# Substitutions in a minibinder modelled against a Sulfurimonadaceae globin

Target, a globin domain-containing protein: MIPEEHFKNLQKSAPKVAENIHEITERTFTLLFDAHPELKVLFKDVSREYPREFGSAVLALSSLIDRPDKLQLFAVKFKAMHPSVSPEAFGFMFEALLRAMKQVMGLKALPKAINAWDAAITHFREHYL

Starting design, a 70-residue minibinder: DEAIEAFVEFYAEQMRRINAAEGEDGPEERRRLLEALEDRSEAIMDYLLEKPLRFQGMTPEEREEDDRRR

The two are predicted to dock like this:
Amino acid sequence: MIPEEHFKNLQKSAPKVAENIHEITERTFTLLFDAHPELKVLFKDVSREYPREFGSAVLALSSLIDRPDKLQLFAVKFKAMHPSVSPEAFGFMFEALLRAMKQVMGLKALPKAINAWDAAITHFREHYL
Amino acid sequence: DEAIEAFVEFYAEQMRRINAAEGEDGPEERRRLLEALEDRSEAIMDYLLEKPLRFQGMTPEEREEDDRRR
């Protein structure tokens, strides 16, 4: 479970994140492959819609963050979406996601909102991946 | 993808409603709205997994063959 302050800030920022999710996730993969070109091979055959699919999975993750039973099942499905991606590569993907969120949303992404999404993603990574 | 866009819009509206819920019934309304969103989040993940070829790589040969059929 994440701290209540982060949970509240996650929920408050969620509508604006969702409004920008497609641009955020397109930027995510640009940043990811700039920083880690070796990871391109893991995604060479995915659909052009994959960033949008990843974006919807991220939003789904956030909605389940306080439900351990559902989050556990979500994690199985999320890993099945990326059968060749290691835990380390997931870490790079989520780091790129948070950077993309800051870049795309700019002033709309208050530090407390970014910190809340970071806390949720870190909790997911540490306890379920 | 129409299902993905529908989910994103539903998510945004549910979160707006959760943030707007107030008064003595606010906690229960927020719980109800979140529970409905959790159900849709599970459904979108099942939808995404029904597209295994989209999440799994194709060999170069399979990809060329698929492109030719389009």

The site is largely helical. The binder's first helix lies against target A14, P15, A18, S56 and L59. Its second runs from target S63, R67 and K70, across A60, to F74, K77 and M81, and its third reaches a target loop at D45.

All structures here, and all gains, losses and neutral effects, come from computation rather than measurement. Each mutant is built on, and compared with, the running best, initially the starting design. Substitutions always refer to the binder, and target residues are identified as such.

## The first and second helices

The mutant F7A, I18K, L34F shows a large predicted loss. Binder F7 originally rests on target S56 and A60, while I18 and L34 only graze the target. Removing the ring could leave a gap, but the mutant cannot be placed reliably, so the cause is uncertain.

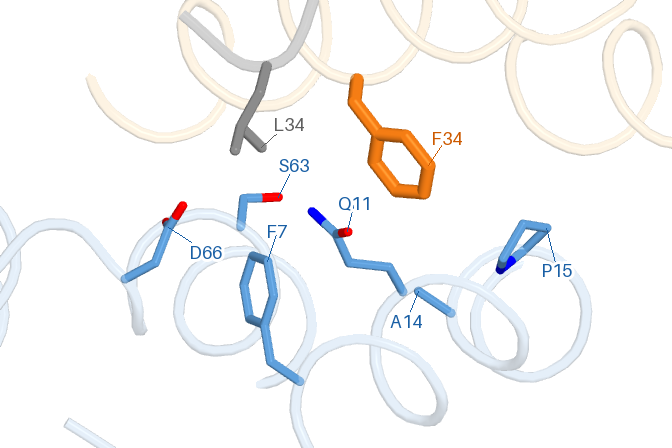
L34F near target Q11, S63 and D66, with the old side chain gray, the new one orange and target residues blue. Dashes in these pictures mark polar contacts in a single prediction; the discussion ignores those that don't recur across predictions.

With A12W, E38W and M58R, predicted affinity falls sharply. Binder E38 had formed salt bridges with target R67 and K70, whereas A12 and M58 were marginal contacts. Two bulky tryptophans may be hard to accommodate, though no dependable pose emerges to show this.

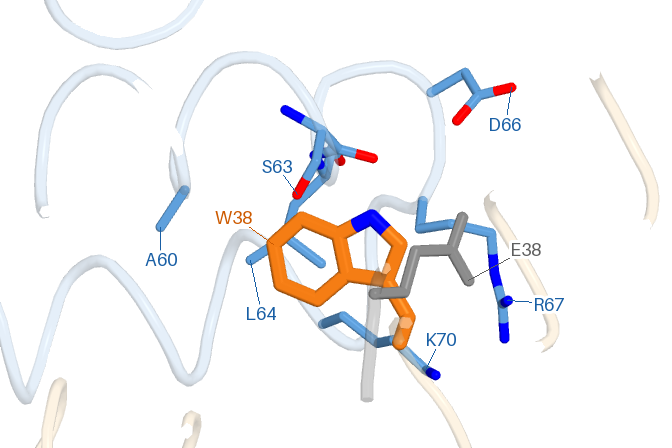
E38W, laid onto the earlier design's pose, near target L64, D66, R67 and K70.

Computed binding goes down for D1E, I18G and L48F. Binder E1 leans on target E49, and G18 makes no lasting contact. Where L48 lay against target E53 and M81, the phenylalanine meets Y50, E53, F54 and A57, and the binder shifts. The larger ring may displace the helix, or glycine may weaken the fold.

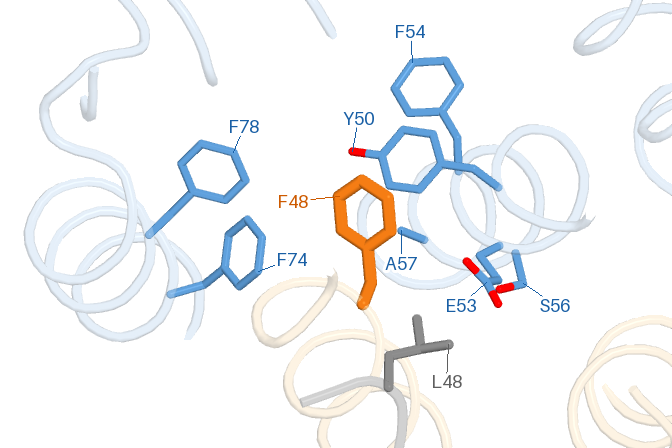
L48F among target Y50, E53, F54 and A57.

E5D with E38K leaves predicted affinity about level. The shorter D5 keeps a salt bridge to target R52 but no longer reaches H22. Binder K38 pairs with target D66 in place of R67 and K70, suggesting that this mixed patch accepts either charge.

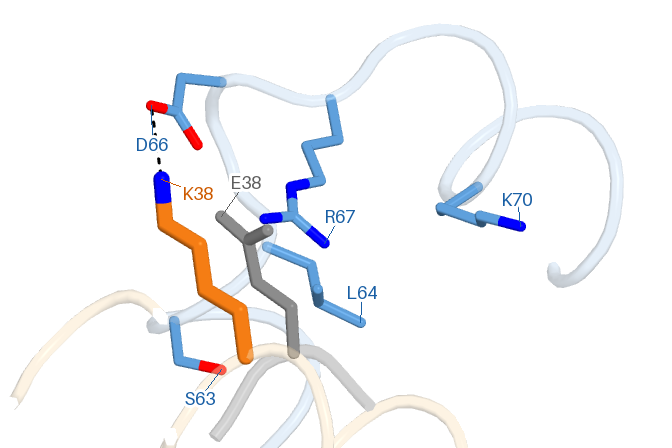
E38K beside target D66, R67 and K70.

The predicted effect of D39Q is neutral. The salt bridge from binder D39 to target K70 disappears, as does that from E38, so these pairs seem to contribute little.

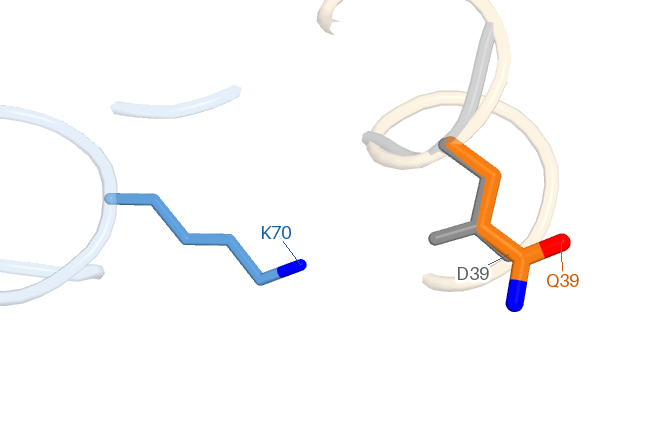
D39Q and target K70.

F7V with F55K brings a steep predicted loss. Both remove binder aromatic rings, one from target S56 and A60, the other from Y50 and M81. Lost nonpolar contact is a plausible cause, but the mutant has no trustworthy pose and the two effects cannot be separated.

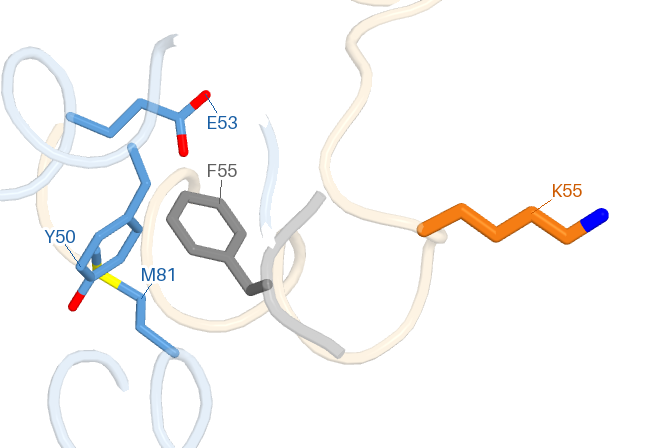
F55K, superimposed on the earlier design's pose, with target Y50, E53 and M81.

Predicted affinity also decreases greatly with M15L, L37F and E42R. Previously, binder M15 covered target A14 and P15, L37 touched target S63, and E42 paired with target K70. Arginine could repel that lysine and phenylalanine could crowd the serine, although the new arrangement is unresolved.

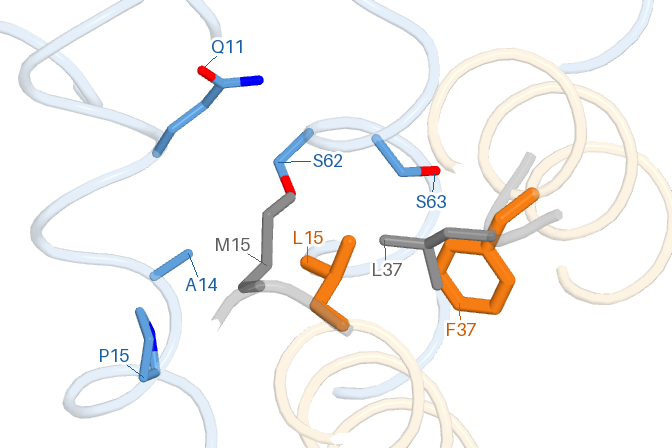
M15L and L37F, overlaid on the earlier design's pose, near target A14, P15 and S63.

For E38Q with S41M, computed binding goes far down. Binder Q38 trades salt bridges for hydrogen bonds to target R67 and the S63 backbone. M41 still touches target A60 but lacks the serine's hydrogen bond to S63, and binder M45 loses target F78 and M81. Methionine may be too large at this close approach between helices.

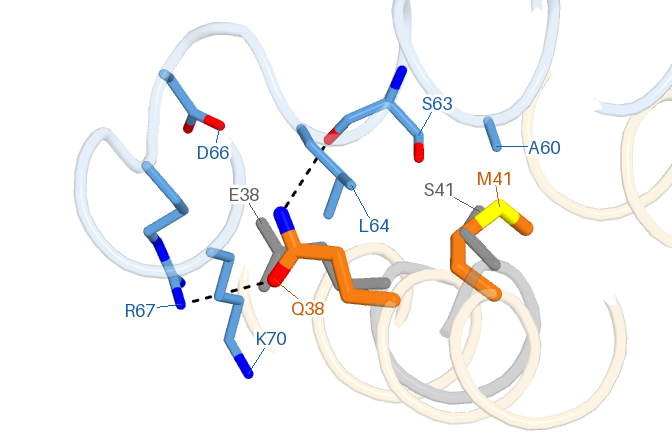
E38Q and S41M alongside target A60, S63 and R67.

The combination Y11I, I44N, M45L has a negative predicted effect. Binder I11 retains target L59 but gives up A14, A18 and the hydrogen bond to S62. L45 keeps target F74 and K77 while losing A57, A60, F78 and M81. A new hydrogen bond from binder N44 to target S56 apparently cannot offset the reduced packing.

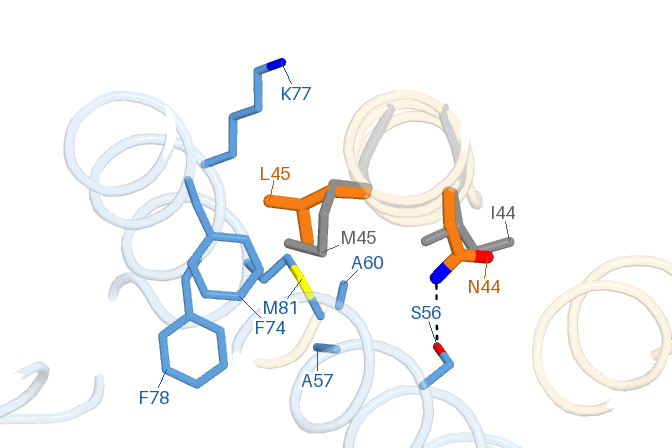
M45L and I44N with target S56, F74, K77 and F78.

## The far end of the second helix and the binder's termini

Predicted affinity rises with P52S. The proline had no persistent target contact, whereas serine sits against target M81 and hydrogen-bonds to its backbone. Binder K51 also gains a salt bridge to target E49. The new bond, perhaps with a helix relieved of proline, may explain the gain, and this mutant becomes the running best.

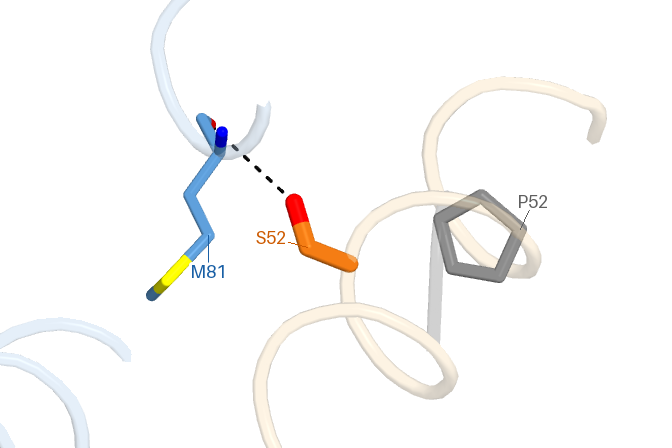
P52S beside target M81.

D1N with F55Y gives a predicted gain. Binder D1 had placed a negative charge near target E49, and the neutral asparagine hydrogen-bonds to that residue instead. Y55 lies along target D45, V46 and S47, as F55 does in the running best. Relief of repulsion is the more visible explanation, though neither substitution is tested alone. Both are carried forward.

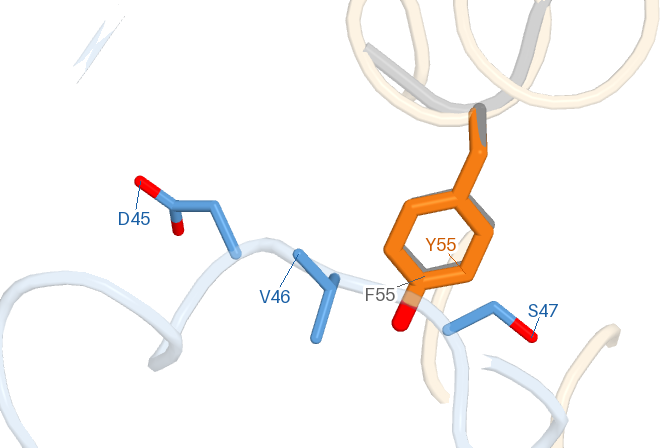
F55Y along target D45, V46 and S47.

Computed binding holds steady with E2P, E38Q and R70S. Binder position 2 stays clear of the target, and S70 largely withdraws from target E49. Q38 replaces its salt bridges with hydrogen bonds to target D66 and the S63 backbone. That glutamine is tolerated here points to S41M as the likelier cause of the earlier loss.

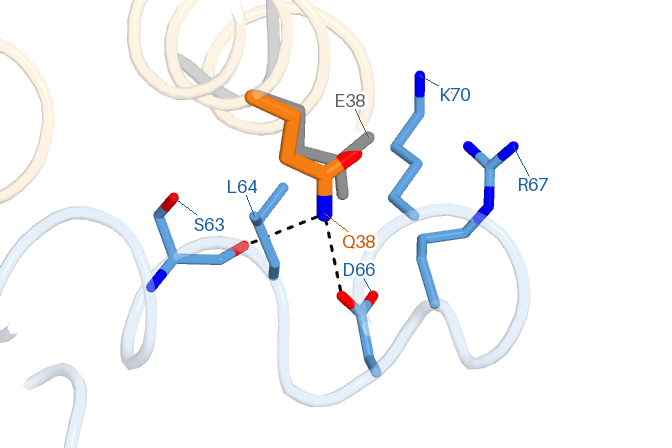
E38Q near target S63, L64 and D66.

## The first helix and the central groove

E13G makes no appreciable difference to predicted affinity. Neither residue engages the target, and the binder's helix seems to tolerate glycine here.

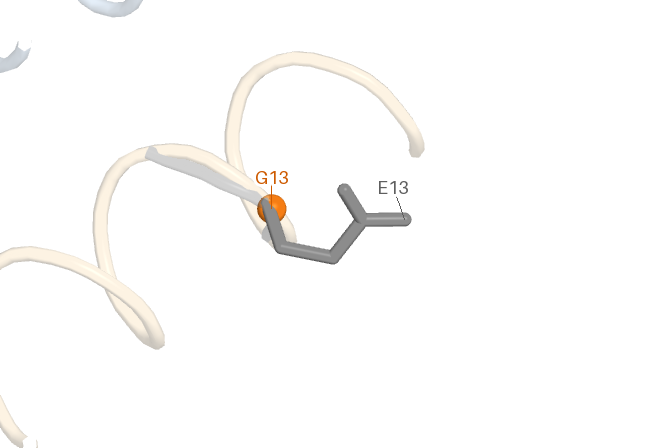
E13G, with no target residue close enough to be drawn.

The predicted effect of I4L, E5L and E38R is likewise neutral. Binder L4 keeps target R52 and E53 and adds E49, L5 abandons target H22 and R52, and R38 pairs with target D66. Either the polar contacts of E5 matter little or the other changes compensate.

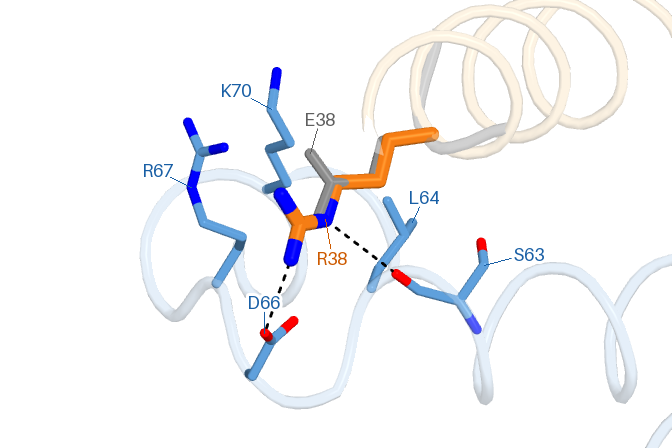
E38R next to target S63, D66 and R67.

With I44M and R70S, predicted affinity is essentially unchanged. Binder M44 settles on target S56, which isoleucine only brushed, while S70 loosens the contact with target E49. Small gains and losses elsewhere may cancel.

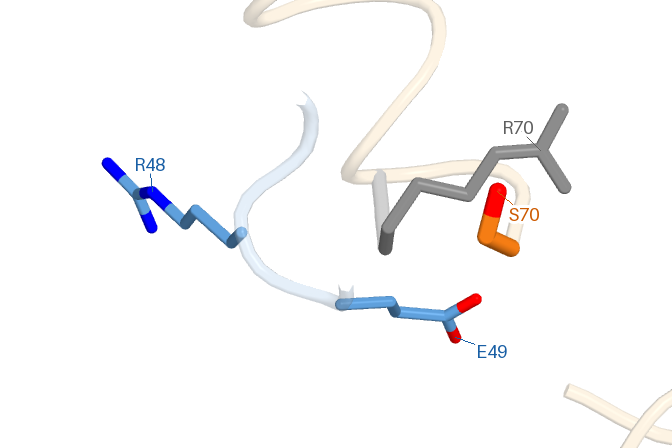
R70S near target R48 and E49.

V8A produces neither a predicted gain nor a loss. Binder V8 nestles against target A18, I21 and L59, which alanine scarcely reaches. The contacts do not explain why this costs so little.

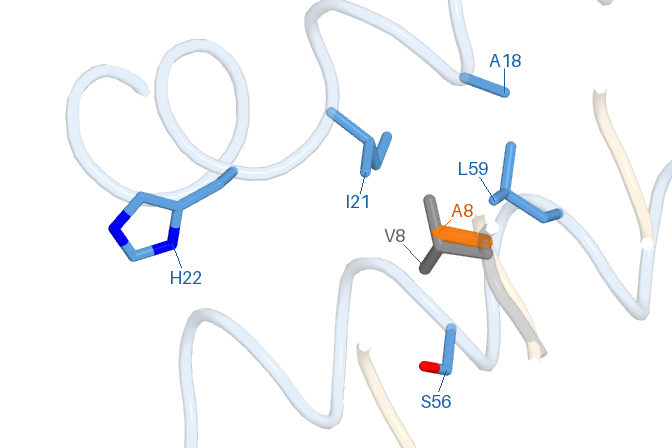
V8A facing target A18, I21 and L59.

Predicted affinity decreases markedly with F7L, Y11A and D67P. Binder L7 keeps target S56 but loses A60. A11 gives up target A14, A18 and S62 and hardly reaches L59. P67 forfeits the aspartate's hydrogen bonds to target R48. Smaller residues at binder positions 7 and 11 have accompanied losses before, which suggests the rings matter, although proline may also disrupt the third helix.

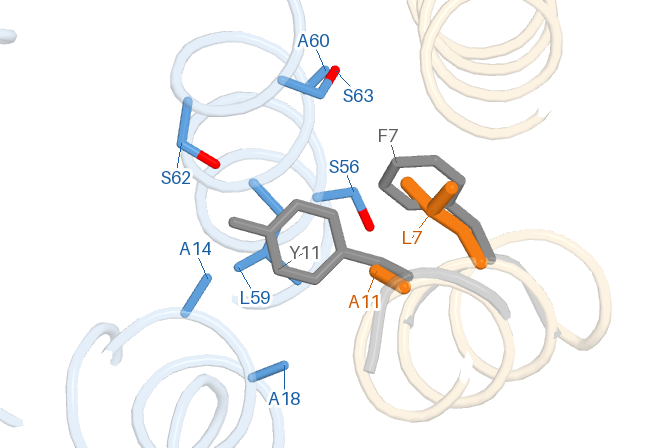
Y11A and F7L opposite target A18, S56, L59, A60 and S62.

## The target loops at D45 and P83

For E38Q, Q56R and D66F, the predicted effect is positive. Binder Q38 again hydrogen-bonds to target S63 and D66. R56 preserves the glutamine's contact with target P83 and its hydrogen bond to the A80 backbone, and also reaches the acidic D45. Binder F66 rests on target S47, where aspartate made no stable contact. Since E38Q appeared in a neutral mutant, the added loop contacts are the likelier source of the gain. All three substitutions enter the running best.

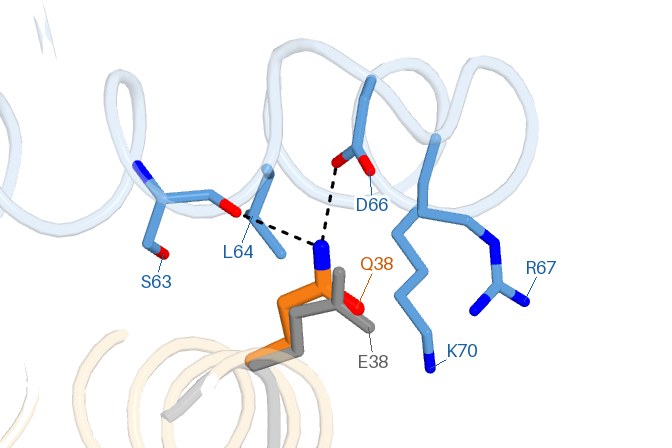
E38Q with target S63, L64 and D66.

R56H makes predicted affinity fall. Histidine still touches target D45 but loses P83 and the hydrogen bond to A80, and binder S52 detaches from target M81. The ring probably lacks the flexible reach of glutamine or arginine, and R56 stays.

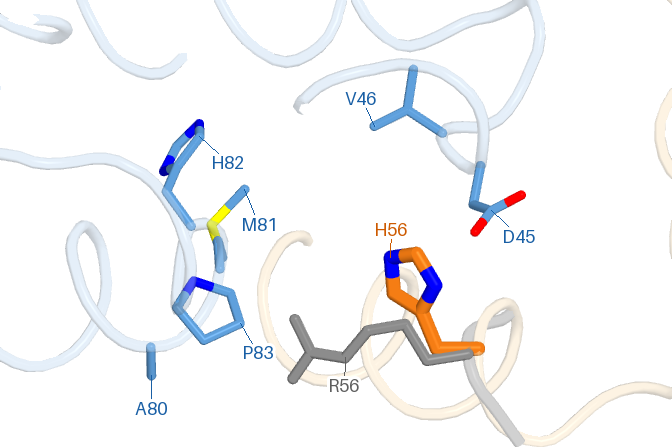
R56H near target D45, A80, M81 and P83.

## The final design and the target's preferences

The best design overall carries D1N, E38Q, P52S, F55Y, Q56R and D66F. Its predicted affinity is far above that of the start, and its interface is modelled with confidence.

Final sequence: NEAIEAFVEFYAEQMRRINAAEGEDGPEERRRLLEALQDRSEAIMDYLLEKSLRYRGMTPEEREEFDRRR

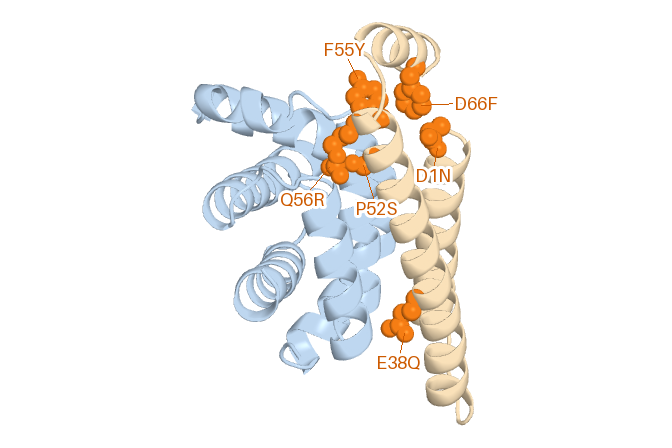
The final complex, with the target pale blue, the binder pale orange and side chains that differ from the start as orange spheres.

The predictions favor aromatic residues at binder positions 7 and 11, covering the target's small side chains around A18 and A60. They also favor a small hydrogen-bonding residue at 41, a flexible methionine at 45 and leucine at 48. These preferences are inferred from mutants with several substitutions.

At the edges, they favor serine at binder 52 and a long hydrogen-bond donor at 56, both engaging the target backbone at A80 and M81. A neutral amide at binder 1 appears to suit target E49, and aromatic residues at 55 and 66 suit the target loop around S47. Binder 38 accepts glutamate, glutamine, lysine or arginine, while 8, 13 and 39 each tolerate the change tried.

The computed results argue against proline at binder 52 and histidine at 56. Less directly, they discourage shrinking the rings at 7 and 11, adding bulk at 41 or 48, and placing tryptophan at 38 or lysine at 55.